A surface that mixes small apolar side chains with polar and charged ones poses a chemical problem: a binder has to cover the greasy parts without cutting charges off from water. The site on this bacterial esterase was such a surface, built from helices, strands and loops, and the binder was a helical miniprotein of 76 residues.

Target sequence: MPKDMNNPVDHINTSQADSLPGVLEFRWTEAGKGLVRGGFEVAPKHFSPHGLLHGAAIVALADSACGFGCLASLPEGARGFATSELKTNFIGTARDGRVSCEARLVHAGRTTQVWDAEIRSEASGRTIALFRCTQMLLYPAASTGGRQTSTEQS

Starting binder: SETEKKEYDDYYLWQFLADMAKNAEEAKKLLKAVKAELEKLRAEPNPNPELIKKTENLIKFLKEKLEELEEEEAQQ

A model of the two together, with the target as the first chain:
């Protein structure tokens, strides 16, 4: 029964339960044009076997944030995206407490978006990772009769 | 305005959720939520006709998707 589920961010938090962000217990607090915020509480599932926060958990958080942001920030006609490149600089860690992510749109072109994300440990107040990705925007085919079939066109 | 900006941001997130719905149960929940959003938009002191139309179209999309999903699940 829906009660106060008219907020799409709350729906994202509920509907992701069986996908990677849900399995990793990410929760989103803001998602809109040019900005996404979210995070997770550090738990044993986020650790590497050596007892350090797994870099892949940080990448998953940042990539998910930028993906939601991209979808909320699509220019007219675009219907999705594919991430073509991402990079993370790991400059700190967290052993407990909340890890937060703030993702911001840096470049909004017709065919590409570039997003930055900063990942912080709330317990220490320190930035623990810097992330950037590029998304290629996907547009539906304009033709209904095969008029535009060239693959050498970019 | 900030209210109108948030309403547009929310619309695009609802559209994303509708596109990603995997089964009839999810589509039903989303349909109820988007119908509630439409009623809120209509009740605004200064309703936005463009956003109302987009939301009506999203509801139509969800109804069609729900029918398709229900047919698939009934044949499983």

Every structure here was predicted, and every verdict on binding came from a computed assessment of that structure, with nothing measured.

At the start, the binder's first helix made most of the contacts, laying Leu13, Trp14, Phe16 and Leu17 against the target. This design served as the current lead until a mutant outperformed it.

The first mutant, K5E with W14Y, was predicted to diminish binding sharply. Binder Lys5 had only grazed target Lys33, while Trp14 had covered target Asn6, Asn7, Pro8 and His11. The mutant could not be placed reliably. Tyrosine's smaller ring may have covered too little, though the two mutations were not separated.

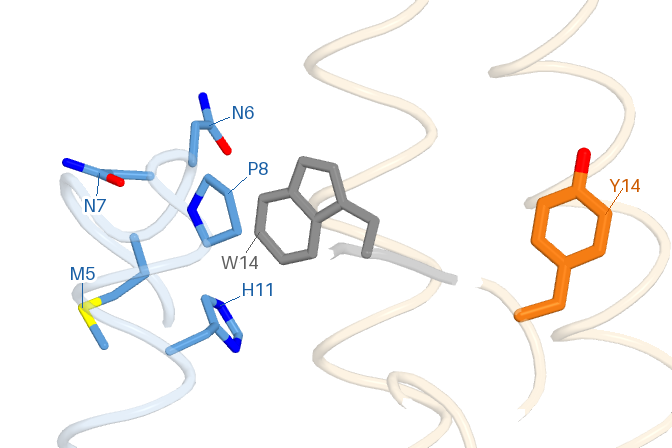
W14Y overlaid on the earlier pose near target Asn6, Pro8 and His11, with the old side chain gray, the new one orange and target residues blue. These views use one predicted model apiece and draw its polar contacts as dashes; the discussion ignores those that don't recur across predictions.

Pairing L17R with K29E also brought a large predicted loss, with no dependable pose. Binder Leu17 had nestled against target Pro8, His11 and Ile12, a spot where arginine's charge would plausibly be costly. Lys29, on the second helix, had just brushed that histidine.

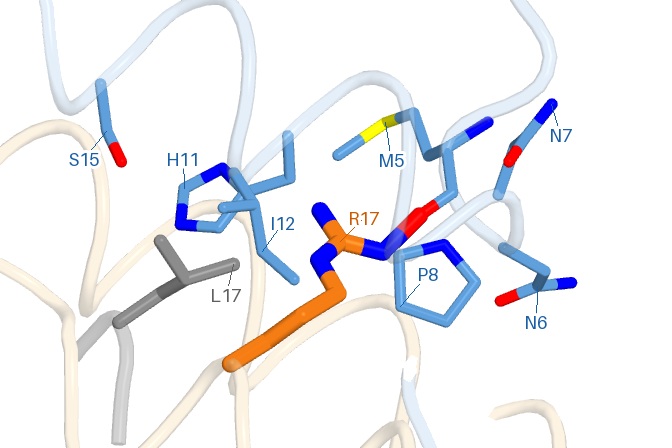
L17R beside target Pro8, His11 and Ile12.

D10F and L17Y together were predicted to diminish binding severely. Both binder positions had touched target Pro8, and two new aromatic rings may have crowded it, but the placement was too uncertain to tell.

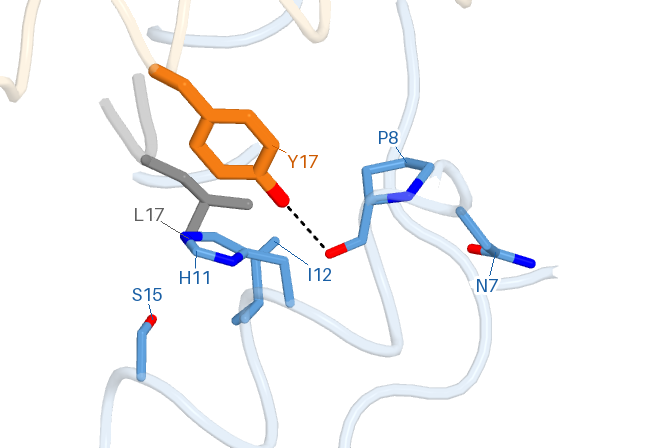
L17Y with target Pro8, His11, Ile12 and Ser15.

For D9W with L30A, predicted binding again fell steeply and no credible complex emerged. Binder Asp9 had sat against target Gly32, where a close approach to the backbone might leave little room for tryptophan. Leu30 had been at the fringe of target His11.

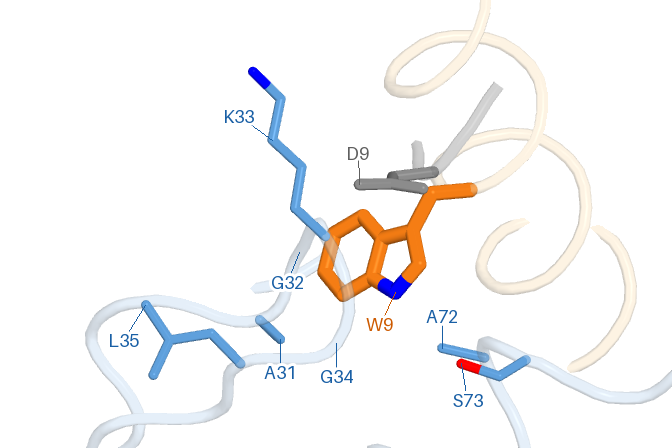
D9W near target Gly32, Lys33 and Ala72.

Combining L13F and L17Q was predicted to weaken binding greatly, leaving the pose unresolved. Binder Leu13 had fitted among target Pro8, Ala31 and Ala72. Extra bulk there, or a polar amide in place of Leu17, could have spoiled the apolar fit.

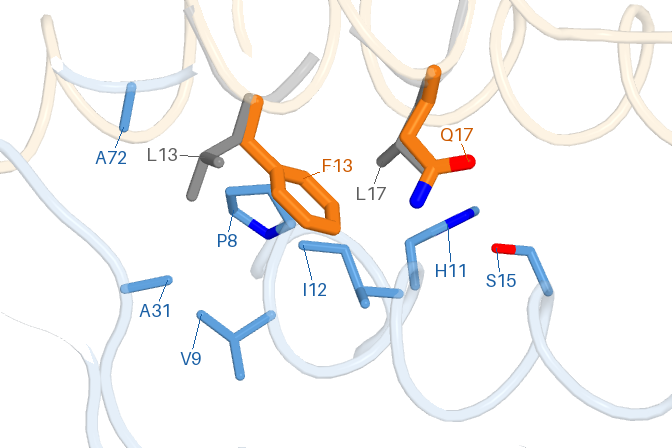
L13F and L17Q overlaid on the earlier pose, around target Pro8, Ile12, Ala31 and Ala72.

D19E with K40Y was predicted to boost binding. Neither binder position had made a lasting contact before. Now Tyr40 leaned on target Lys3, Glu19 just reached target Arg79, and the binder's Asp10 and Glu37 gained salt bridges to Lys3. Replacing a positive charge with a ring may have made the binder more welcoming to that lysine, although the credit belonged to the pair. This mutant became the current lead.

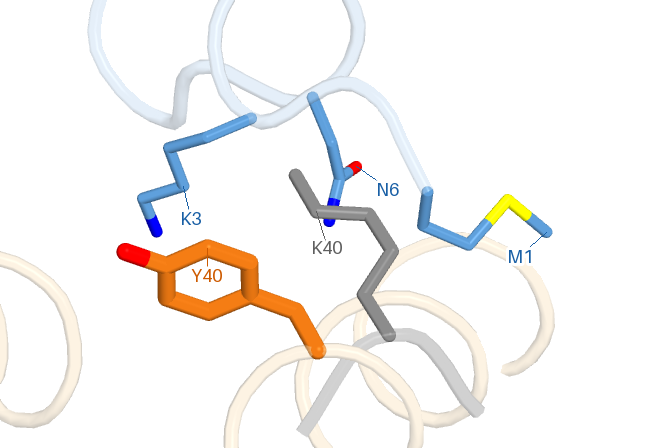
K40Y alongside target Met1, Lys3 and Asn6.

E4M plus N57D left predicted binding essentially unchanged. These positions, on the binder's first and third helices, did not engage the target before or after, and the mutations were not kept.

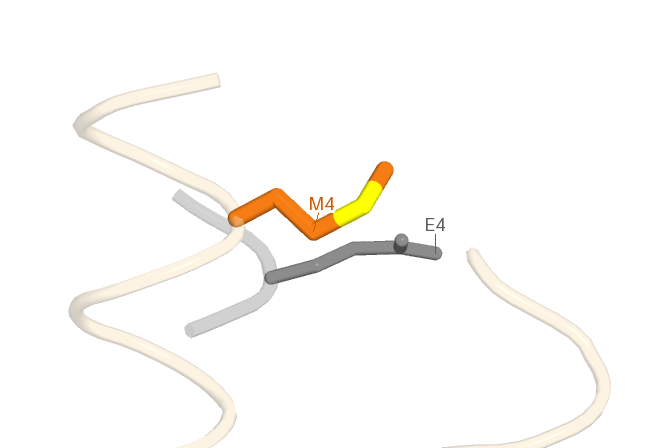
E4M, with no target residue close enough to draw.

The combination of W14F and F16H was predicted to diminish binding heavily, and no trustworthy pose remained. It shrank the binder ring covering target Asn6, Asn7, Pro8 and His11 while making the one against target Leu71 more polar. Either could have cost hydrophobic contact.

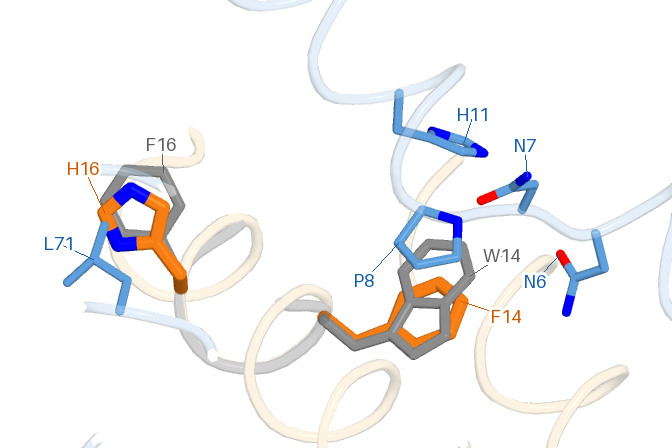
W14F and F16H overlaid on the earlier pose, near target Pro8, His11 and Leu71.

On its own, K29A was predicted to diminish binding. Alanine gave up the faint touch between binder Lys29 and target His11, a loss that seems too small to explain the result.

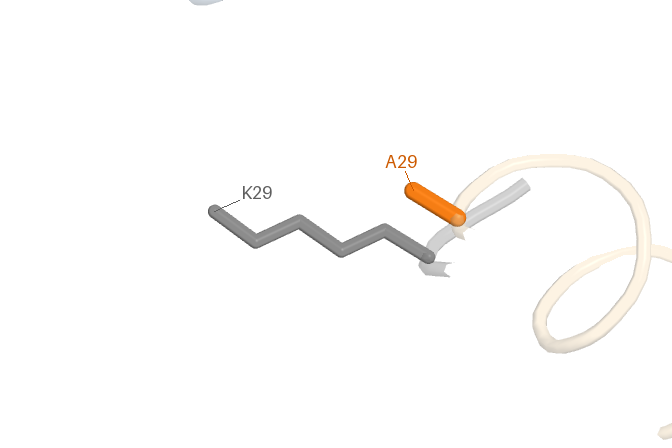
K29A, with no target residue within drawing range.

L13N with Y40H lowered predicted binding and left the binder's position in doubt. Leu13 had been surrounded by target Pro8, Ile12, Ala31 and Ala72, which offer an asparagine amide little to hydrogen-bond with. Histidine also presented less ring surface to target Lys3 than Tyr40 had.

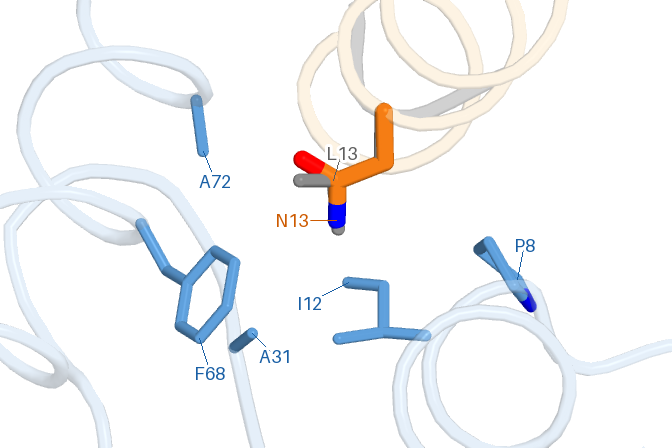
L13N overlaid on the earlier pose among target Pro8, Ile12, Ala31 and Ala72.

K5E returned alongside D9A, and the pair was predicted to boost binding substantially. Binder Asp9 had touched target Gly32 and Lys33, hydrogen-bonding to the latter's backbone. Ala9 lost that bond but kept both neighbors and added target Ala72. Glu5 lightly met Lys33, and binder Leu30 settled against target His11.

A small, uncharged side chain probably suited this close approach, with the acid better placed at position 5, though neither mutation was tested alone. The result also made W14Y the likelier culprit in the first mutant. Both mutations entered the current lead.

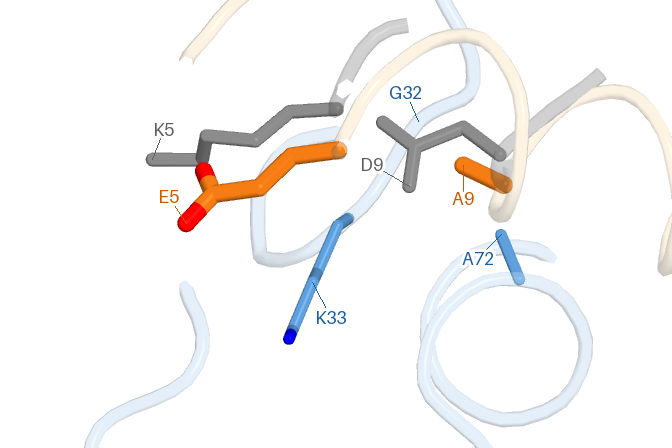
D9A and K5E facing target Gly32, Lys33 and Ala72.

Next came K29I with E37W, which was predicted to diminish binding. Ile29 skimmed target His11 much as lysine had, but Trp37 exchanged a salt bridge to target Lys3 for a glancing contact with target Met5. Binder Asp10 lost its bridge to Lys3 too, and binder Ala33 gained contact with His11 but lost a backbone hydrogen bond to target Asn6. The broken polar network was a likely cause.

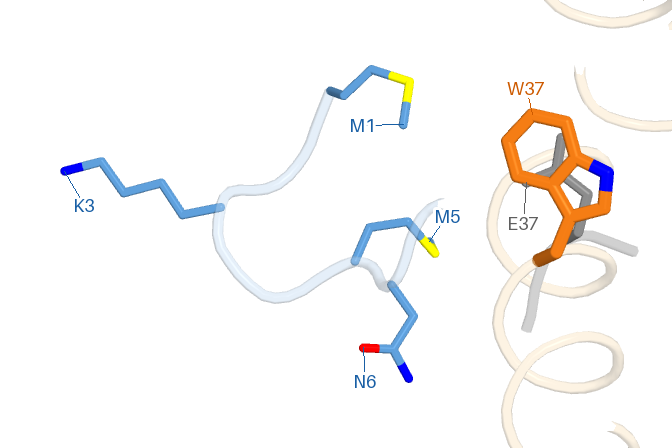
E37W near target Met1, Lys3, Met5 and Asn6.

The single mutation Q15R was predicted to boost binding. Binder Gln15 had found no consistent partner, whereas the longer arginine hydrogen-bonded to the backbone of target Ala78 and lay against target Arg79. That put two positive charges close together, but arginines can stack, and the binder's nearby Glu19 may have eased the repulsion. Arg15 joined the current lead.

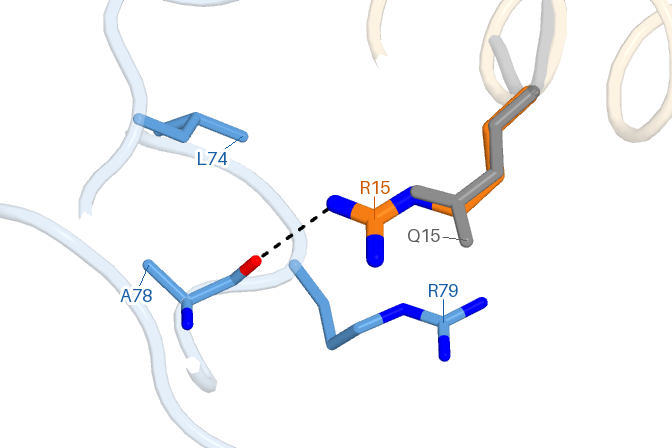
Q15R beside target Leu74, Ala78 and Arg79.

With R15A and K22Q, predicted binding dropped dramatically. Ala15 no longer reached target Ala78 or Arg79, and Gln22, in a binder loop, gave up lysine's salt bridge to target Asp18. The bridge that binder Glu19 had by then formed with Arg79 vanished as well, suggesting that these polar contacts supported one another.

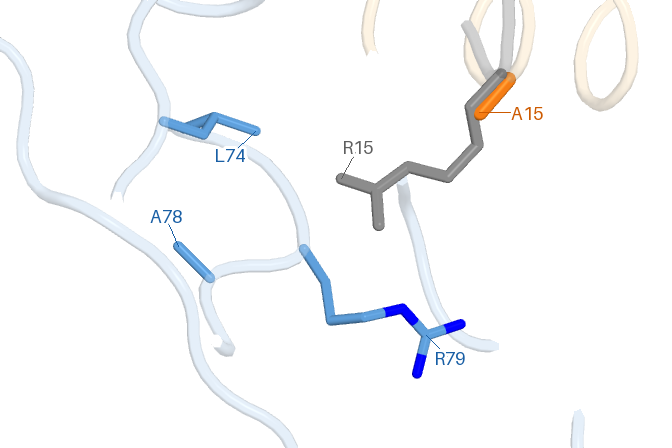
R15A with target Leu74, Ala78 and Arg79.

Tried alone, F16H was predicted to diminish binding. Binder Phe16 had rested on target Phe68 and Leu71. The mutant adopted a different pose, with His16 touching target His54 and hydrogen-bonding to the backbone of target Phe47. The apolar ring apparently helped hold the original arrangement.

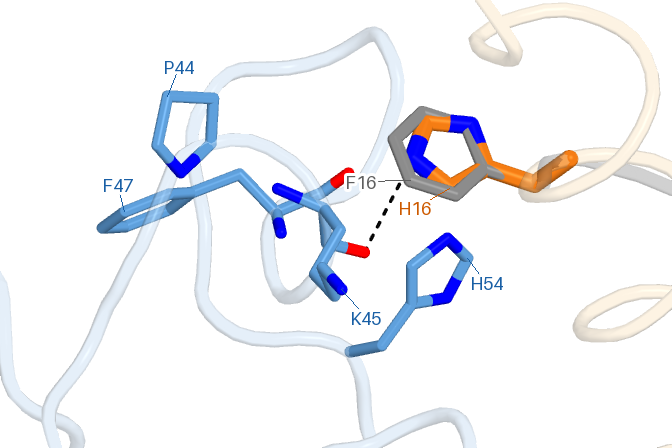
F16H near target Phe47 and His54, with the old binder overlaid on the mutant's pose.

E19W likewise reduced predicted binding. Binder Glu19 had paired with target Arg79, while tryptophan found no stable partner, and binder Tyr12 lost its hydrogen bond to target Glu76. An opposite charge seemed to serve this arginine better than a large ring did.

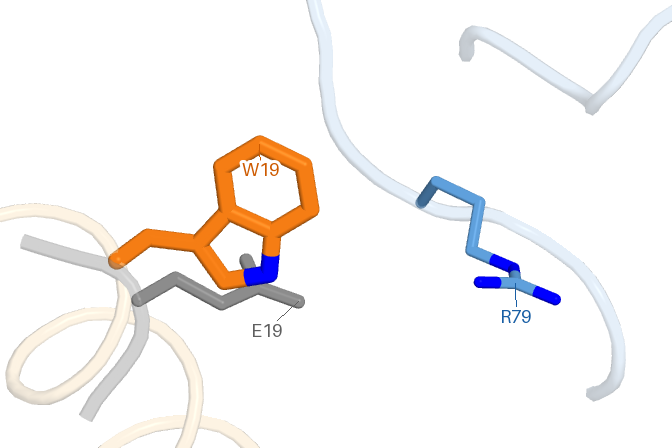
E19W and target Arg79.

R15Y with L17G was predicted to diminish binding drastically. Tyr15 kept none of arginine's contacts with target Ala78 and Arg79, and Gly17 left target Pro8, His11 and Ile12 without their leucine partner. The pose shifted, and binder Glu19 lost its salt bridge. Glycine may also have loosened the helix.

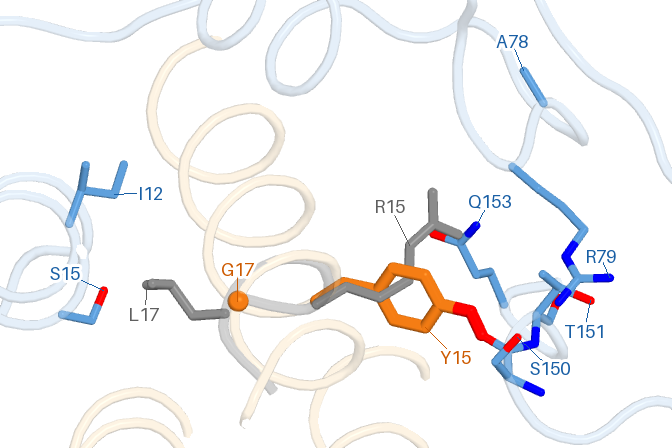
R15Y and L17G with target Ile12, Ser15, Ala78 and Arg79.

The best design overall carried K5E, D9A, Q15R, D19E and K40Y. It had a confidently modelled interface and was predicted to bind far better than the starting binder.

Final binder: SETEEKEYADYYLWRFLAEMAKNAEEAKKLLKAVKAELEYLRAEPNPNPELIKKTENLIKFLKEKLEELEEEEAQQ

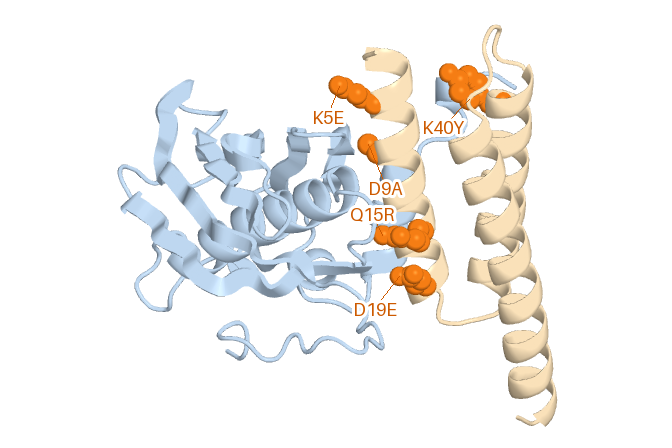
The final complex, with the target pale blue, the binder pale orange and side chains that differ from the start as orange spheres.

The predictions favored a hydrophobic core on the binder's first helix: Leu13 and Leu17 around target Pro8 and Ile12, Trp14 over Asn6, Asn7, Pro8 and His11, and Phe16 against Phe68 and Leu71. Every mutant that altered these positions fared worse, although only Phe16 was changed in isolation. Next to that core, they favored a small Ala9 against target Gly32 and Ala72, together with Glu5 near target Lys33.

Around the rim, the models preferred long polar side chains and complementary charges. Binder Asp10, Glu37 and Tyr40 surrounded target Lys3, Arg15 and Glu19 engaged target Ala78 and Arg79, Lys22 met target Asp18, and Tyr12 and Lys54 met target Glu76. Lys29 was also worth keeping, for unclear reasons. The predictions argued against resizing the core residues or making them polar, putting bulk at position 9, and trading the rim's salt bridges for aromatic rings.